The surface this nanobody covers is a patch of helix, loop and strand on a response regulator receiver protein from Hyphomicrobiales. Every structure and every change in binding described here comes from a computer model's assessment of predicted interfaces, with nothing measured.

Target: MTAMLSGKRILVAEDNEWIAAGLVDAIIGCDGVALGPAQTTTAALALILELPDGAILDANLLDGPITPVARALCDKSVPLVIFTGLGLPPDLQRLHPDIVVILKPAPYETVIRAIAAHIRER

Starting nanobody: QVQLQESGGGLVQAGGSLRLSCAVSGSISRILQMGWYRQAPGKQREFVASINSGGITNYRDSVKGRFTISRDNAKNTVYLQMNSLKPEDTAVYYCNARVPRSSNEYVAYAYWGQGTQVTVSS

Structure prediction before any mutation:
């Protein structure tokens, strides 16, 4: 693993405990700071107040689609990727068609590399 | 390299019909979602219609019942049948496609065509 994240603060919104743990471990292994994991959109929205540098988001959480979280992050120009087994939720495809999607299952290194690259492009 | 090419635009009288096509070419493994957006001068780009790989469609409310999106997976082509056209449908129409790259099957990017002009005269 490398220092790909260099102290960057990454919001993780994921309701699957195994995937969330894998993402958190990968973030820490790349010298990042994990915010979360959040299992609900309510919890994820609260974590946005901690000023993430980037976000890794599932398409759906326990309390509904990720849409309000993704909108809030986009409004703040925070880089994000959607990590999902399907495509974007319809509302996000409509509002933010350029969001990068990473398909489950995927190596966690692929997910970390994608968000790290997106952060660097800002 | 993924390329999108729209065709079928033009000038039509109100109440008329047009069929837009968008062909996707290049190094592609599959197409996860395809859609149409439009932009009139001085306005923000707006969603028109989308279709995913399972055939699930979504439409902007103002075009429901008048426009039909469909796809031909064998030709990697998406269509937009536009009936009962109104002057407010005048815009440049852009297609997009979400495609995993052949070099990294896990990461799907949105790709855009260059647009085709649709003008509906009163």
């Amino acid at each position: 693993m490398t220092a790909m994240l260099s102290g960057k603060r990454i919001l993780v919104a994921e309701d699957n405990e195994w995937i969330a743990a894998g993402l958190v471990d990968a973030i820490i292994g790349c010298d990042g700071v994990a915010l979360g994991p959040a299992q609900t959109t309510t919890a994820a929205l609260a974590l946005i107040l901690e000023l993430p540098d980037g976000a890794i988001l599932d398409a759906n959480l326990l309390d509904g689609p990720i849409t309000p979280v993704a909108r809030a992050l986009c409004d703040k120009s925070v880089p994000l990727v959607i990590f999902t087994g399907l495509g974007l939720p319809p509302d996000l495809q409509r509002l933010h068609p350029d969001i990068v999607v990473i398909l489950k299952p995927a190596p966690y290194e692929t997910v970390i590399r994608a968000i790290a690259a997106h952060i660097r492009e800002r | 390299q993924v390329q999108l090419q729209e065709s079928g635009g033009g000038l039509v009288q109100a109440g008329g019909s047009l069929r837009l096509s968008c062909a996707v070419s290049g190094s592609i493994s599959r197409i996860l979602q395809m859609g149409w957006y439009r932009q009139a001068p001085g306005k923000q780009r707006e969603f028109v219609a989308s279709i995913n790989s399972g055939g699930i469609t979504n439409y902007r409310d103002s075009v429901k019942g008048r426009f039909t999106i469909s796809r031909d997976n064998a030709k990697n082509t998406v269509y937009l049948q536009m009936n009962s056209l109104k002057p407010e449908d005048t815009a440049v129409y852009y297609c997009n496609a979400r495609v995993p790259r052949s070099s990294n099957e896990y990461v799907a990017y949105a790709y855009w065509g260059q647009g085709t002009q649709v003008t509906v005269s009163s």

Numbering runs sequentially along each chain, without an antibody scheme. All mutations are in the binder, and each design is compared with the parent sequence, the best so far.

What happens when Val107Pro and Tyr109Trp enter CDR3 together? Val107 grazes target Val100, Val101, Ile102 and Thr110, while Tyr109 rests on target Val100.

Result: Predicted affinity is far lower, and the model cannot place the binder reliably. Proline may distort the backbone that pairs with the target's strand, but neither mutation can be blamed individually.

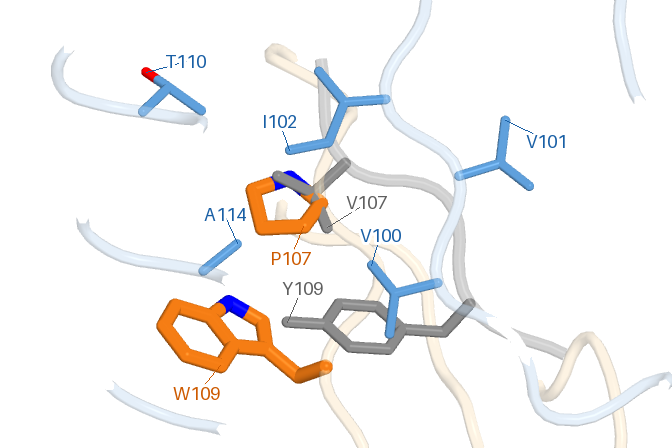
Val107Pro and Tyr109Trp near target Val100, Val101 and Ile102, with old side chains gray, new ones orange and target residues blue. In every panel, a dashed line is a polar contact in that particular model; the text goes by what most predictions agree on, which may be fewer bonds.

What does Asn58Asp do in CDR2, where the asparagine only brushes target Pro90?

Result: It is predicted to strengthen binding greatly and joins the parent sequence. Asp58 forms a salt bridge with target Arg94, which also gains a hydrogen bond to the backbone of binder Tyr59. The gain probably comes from supplying an opposite charge with little change in shape.

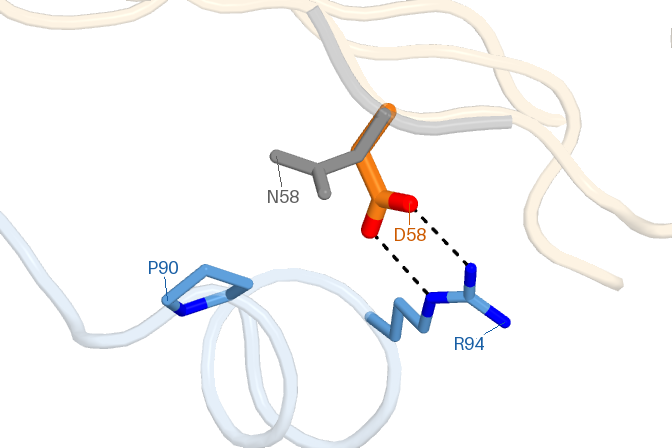
Asn58Asp with target Pro90 and Arg94.

How does Tyr109His fare, changing the ring that lies against target Val100?

Result: Predicted affinity is about the same, so tyrosine stays. Histidine keeps the contact, suggesting that either ring can cover this valine.

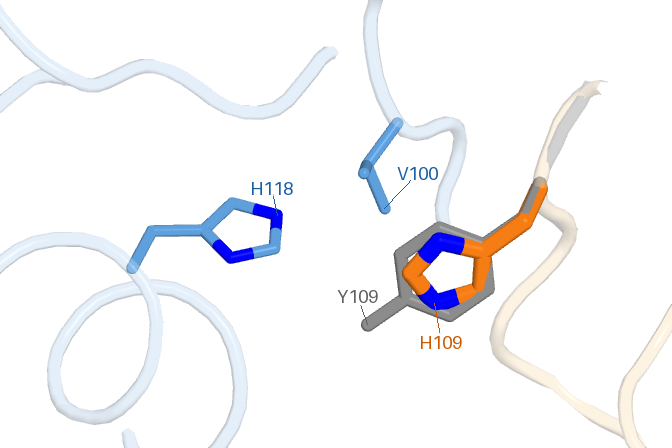
Tyr109His with target Val100 and His118.

What about Arg98Tyr with Ser103Ala, both in CDR3? Arg98 lies against target Leu88 and Val101 and hydrogen-bonds to the backbone of target Pro97 and Ile99. Ser103 has no lasting partner.

Result: This design scores far below the parent sequence. Tyr98 keeps the nonpolar contacts and the Pro97 bond but loses the Ile99 bond, and Ala103 stays free. Despite new contacts from CDR1, the ring may fit poorly, though this pair cannot establish that.

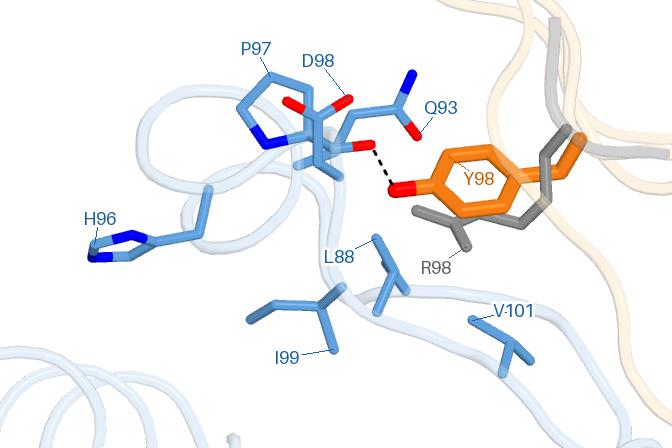
Arg98Tyr with target Leu88, Pro97, Ile99 and Val101.

Does Val107Ile matter, adding a carbon where valine skims the target's strand and Thr110?

Result: The change is computed to be neutral and is not kept. Ile107 remains loosely engaged, now reaching target Ala114, and binder Pro100 settles against target Leu103. There seems to be room for a small extension, but no reward.

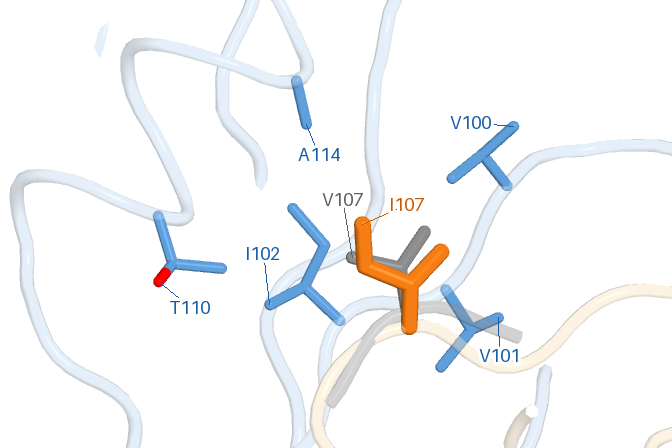
Val107Ile with target Val100, Val101, Ile102, Thr110 and Ala114.

What follows from Arg98His with Pro100Leu? Arg98 bonds to the target's loop backbone and contacts its Leu88 and Val101, while Pro100 lightly meets target Leu103.

Result: This is a better predicted binder, and both mutations carry forward. His98 retains the bonds to target Pro97 and Ile99 and the Val101 contact. Leu100 stays peripheral, and binder Val107 closes on target Ile102. Histidine may serve the loop more compactly, or leucine may relax CDR3, so the credit cannot be assigned.

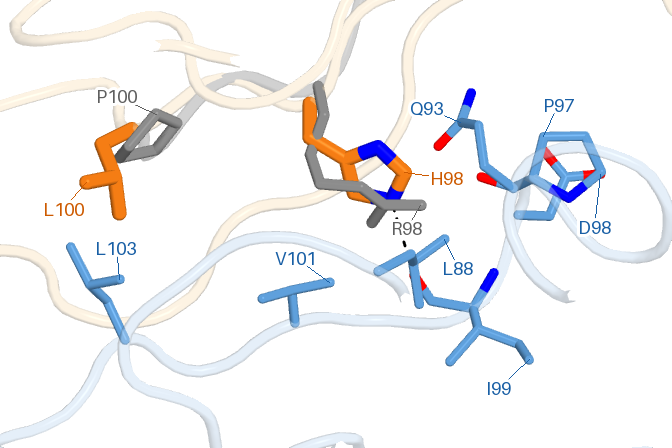
Arg98His and Pro100Leu with target Pro97, Ile99, Val101 and Leu103.

What is the effect of Arg30Ser in CDR1, where arginine makes glancing contact with target Leu103?

Result: The design scores level with the parent sequence, which stands. Serine finds no regular partner, so the original contact probably contributes little.

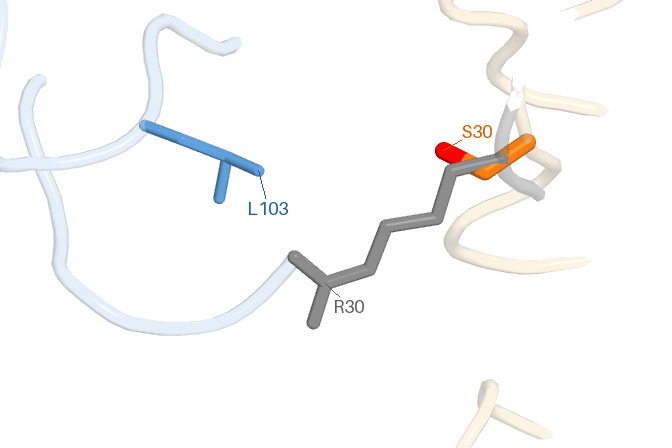
Arg30Ser with target Leu103.

What if Ser50Gly in CDR2 accompanies Asn96Asp in CDR3? Ser50 grazes target Gln93, and Asn96 hydrogen-bonds to it.

Result: The pair is computed to be strongly unfavorable. Gly50 still grazes Gln93, but Asp96 loses its bond and merely brushes target Pro97. Hydrogen bonds from binder Tyr37 to Gln93 and binder His98 to Pro97 also disappear. Aspartate lacks asparagine's side-chain donor and may upset this network, although glycine could contribute too.

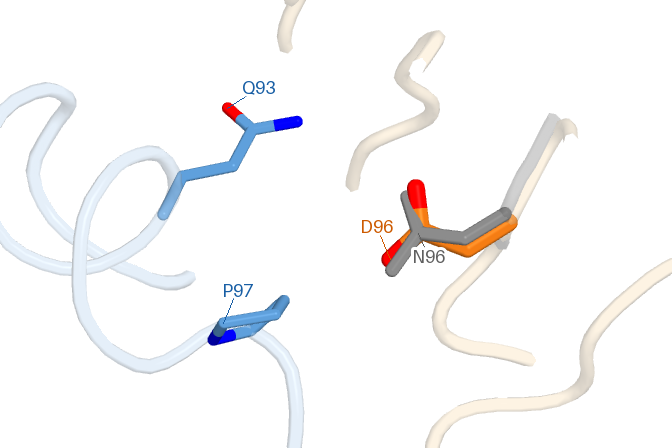
Asn96Asp with target Gln93 and Pro97.

How does His98Phe behave, given that histidine touches target Val101 and bonds to the backbone of target Pro97 and Ile99?

Result: It is a much poorer predicted binder, with no dependable docked arrangement. Phenylalanine's ring is larger and cannot make those hydrogen bonds, and either property could matter.

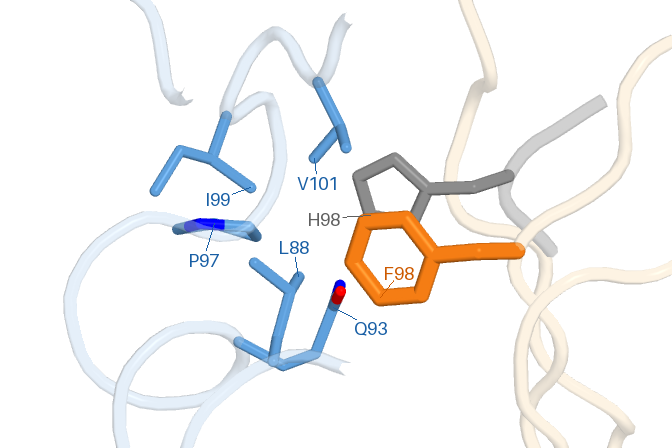
His98Phe with target Leu88, Pro97, Ile99 and Val101.

What does Val107Trp bring, now that valine sits against target Ile102?

Result: It is predicted to weaken binding sharply. Tryptophan keeps Ile102 and reaches target Thr110, Arg113 and Ala114, but binder Tyr106 loses target Pro105. The bulky ring probably nudges the neighboring CDR3 residues out of position.

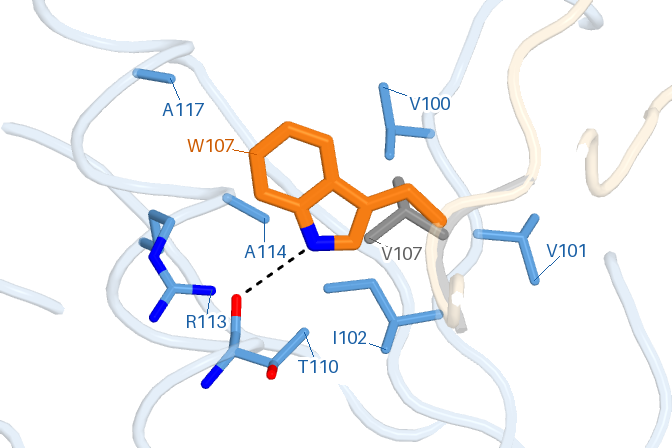
Val107Trp with target Ile102, Thr110, Arg113 and Ala114.

And His98Tyr, which puts a hydroxyl-bearing ring where histidine bonds to the target's loop backbone?

Result: Predicted affinity is far lower. Tyr98 keeps both backbone bonds and contacts target Leu88, Pro97, Ile99 and Val101, yet binder Tyr37 loses a hydrogen bond to target Gln93. Hydrogen bonding alone is apparently insufficient: arginine and histidine are accommodated, whereas a six-membered ring may crowd the site.

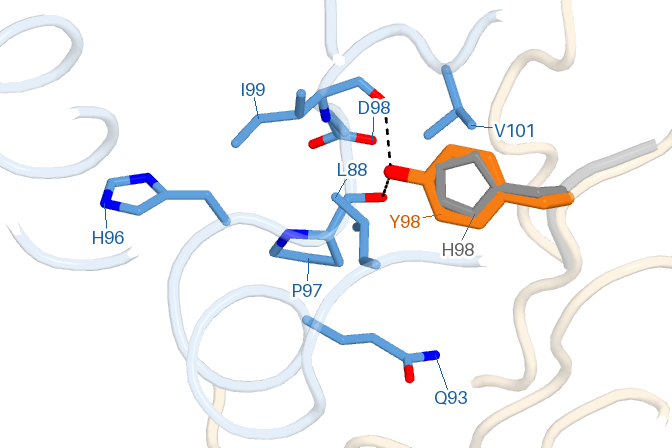
His98Tyr with target Leu88, Gln93, Pro97, Ile99 and Val101.

What comes of Ser102Ile, at a CDR3 position with no persistent target contact?

Result: The design scores above the parent sequence and replaces it. The isoleucine also stays clear of the target, so contacts do not explain the gain. An effect on loop shape is possible.

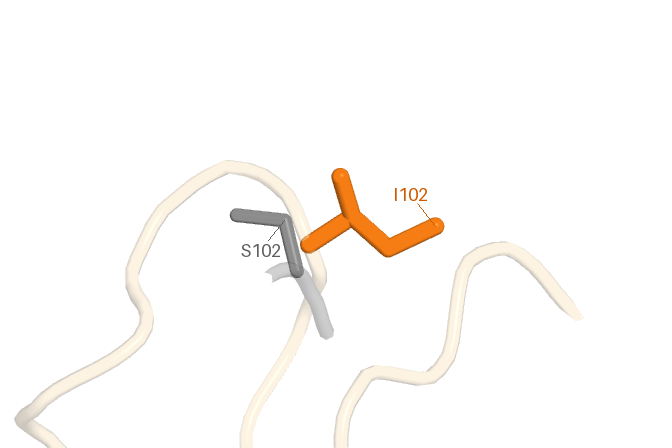
Ser102Ile, with no target residue near enough to draw.

How does Ala108Phe play out, where alanine pairs backbone to backbone with target Val101?

Result: Predicted affinity hardly moves, and alanine stays. Phe108 preserves the pairing and lies against target Val101 and Leu103. However, binder His98 loses its Val101 contact and binder Tyr106 its backbone bond to Leu103, so gains and losses plausibly cancel.

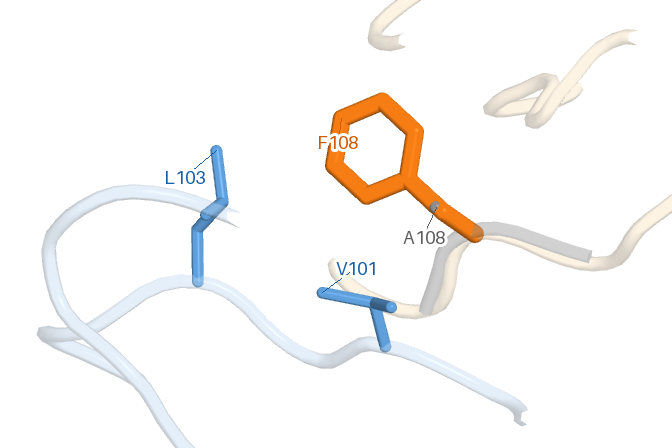
Ala108Phe with target Val101 and Leu103.

What about Val107Glu, placing a charge where valine meets target Ile102?

Result: The mutation is computed to be unfavorable. Glutamate contacts target Ile102 and Ala114 without forming a salt bridge, and binder His98 loses target Val101. These nonpolar neighbors probably offer little compensation for stripping water from a carboxylate.

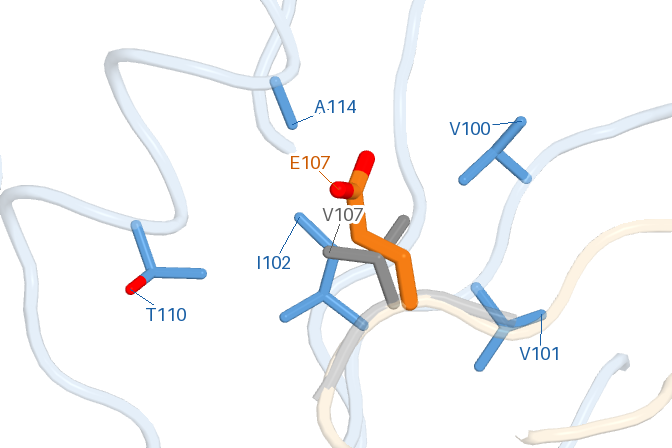
Val107Glu with target Val101, Ile102, Thr110 and Ala114.

What does Tyr106Met change? This tyrosine pairs through its backbone with target Leu103 and covers target Ala106, Pro107 and Thr110.

Result: Predicted binding is essentially unchanged, and tyrosine is retained. Methionine reproduces these contacts, suggesting that an aromatic ring is not required.

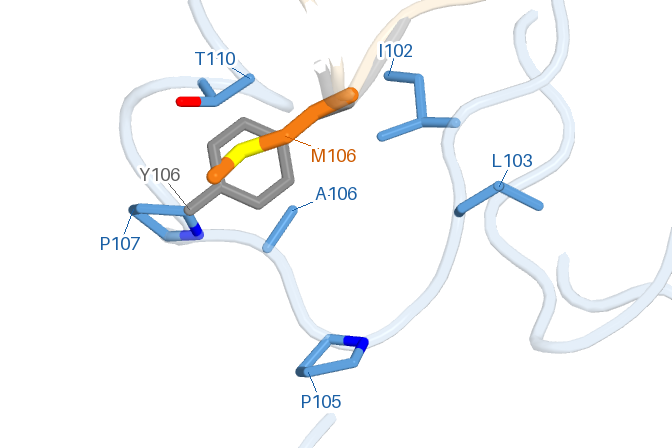
Tyr106Met with target Leu103, Ala106, Pro107 and Thr110.

The best design overall carries Asn58Asp, Arg98His, Pro100Leu and Ser102Ile. It is a far better predicted binder than the starting nanobody, with a confidently modelled interface.

Final sequence: QVQLQESGGGLVQAGGSLRLSCAVSGSISRILQMGWYRQAPGKQREFVASINSGGITDYRDSVKGRFTISRDNAKNTVYLQMNSLKPEDTAVYYCNAHVLRISNEYVAYAYWGQGTQVTVSS

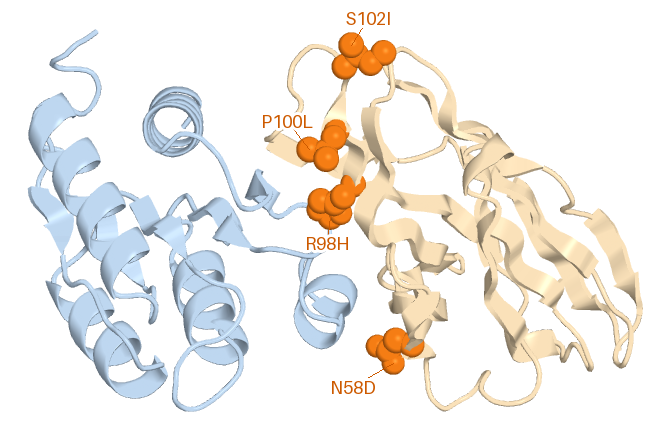
The final complex, with the target pale blue, the binder pale orange and side chains that differ from the start as orange spheres.

So what does this target want? The predictions favor an acidic side chain at binder position 58, facing target Arg94, and a preserved polar network from binder Tyr37 and Asn96 to target Gln93. Binder framework residues Phe47 and Trp112, left unchanged throughout, meet target Arg94 and Pro97, respectively. At binder position 98, the predictions favor a donor that fits against the backbone of target Pro97 and Ile99: histidine, accompanied by Leu100, or failing that arginine.

Along the target's strand, the modelled interface rests on backbone pairing from binder positions 106 and 108, with valine or isoleucine between them. Binder position 106 accepts tyrosine or methionine, 109 accepts tyrosine or histidine, and 102 prefers isoleucine to serine for unclear reasons. The predictions argue against phenylalanine or tyrosine at 98, tryptophan or glutamate at 107, and the combinations Val107Pro with Tyr109Trp and Ser50Gly with Asn96Asp. They give no advantage to extra contacts that come at the expense of existing ones.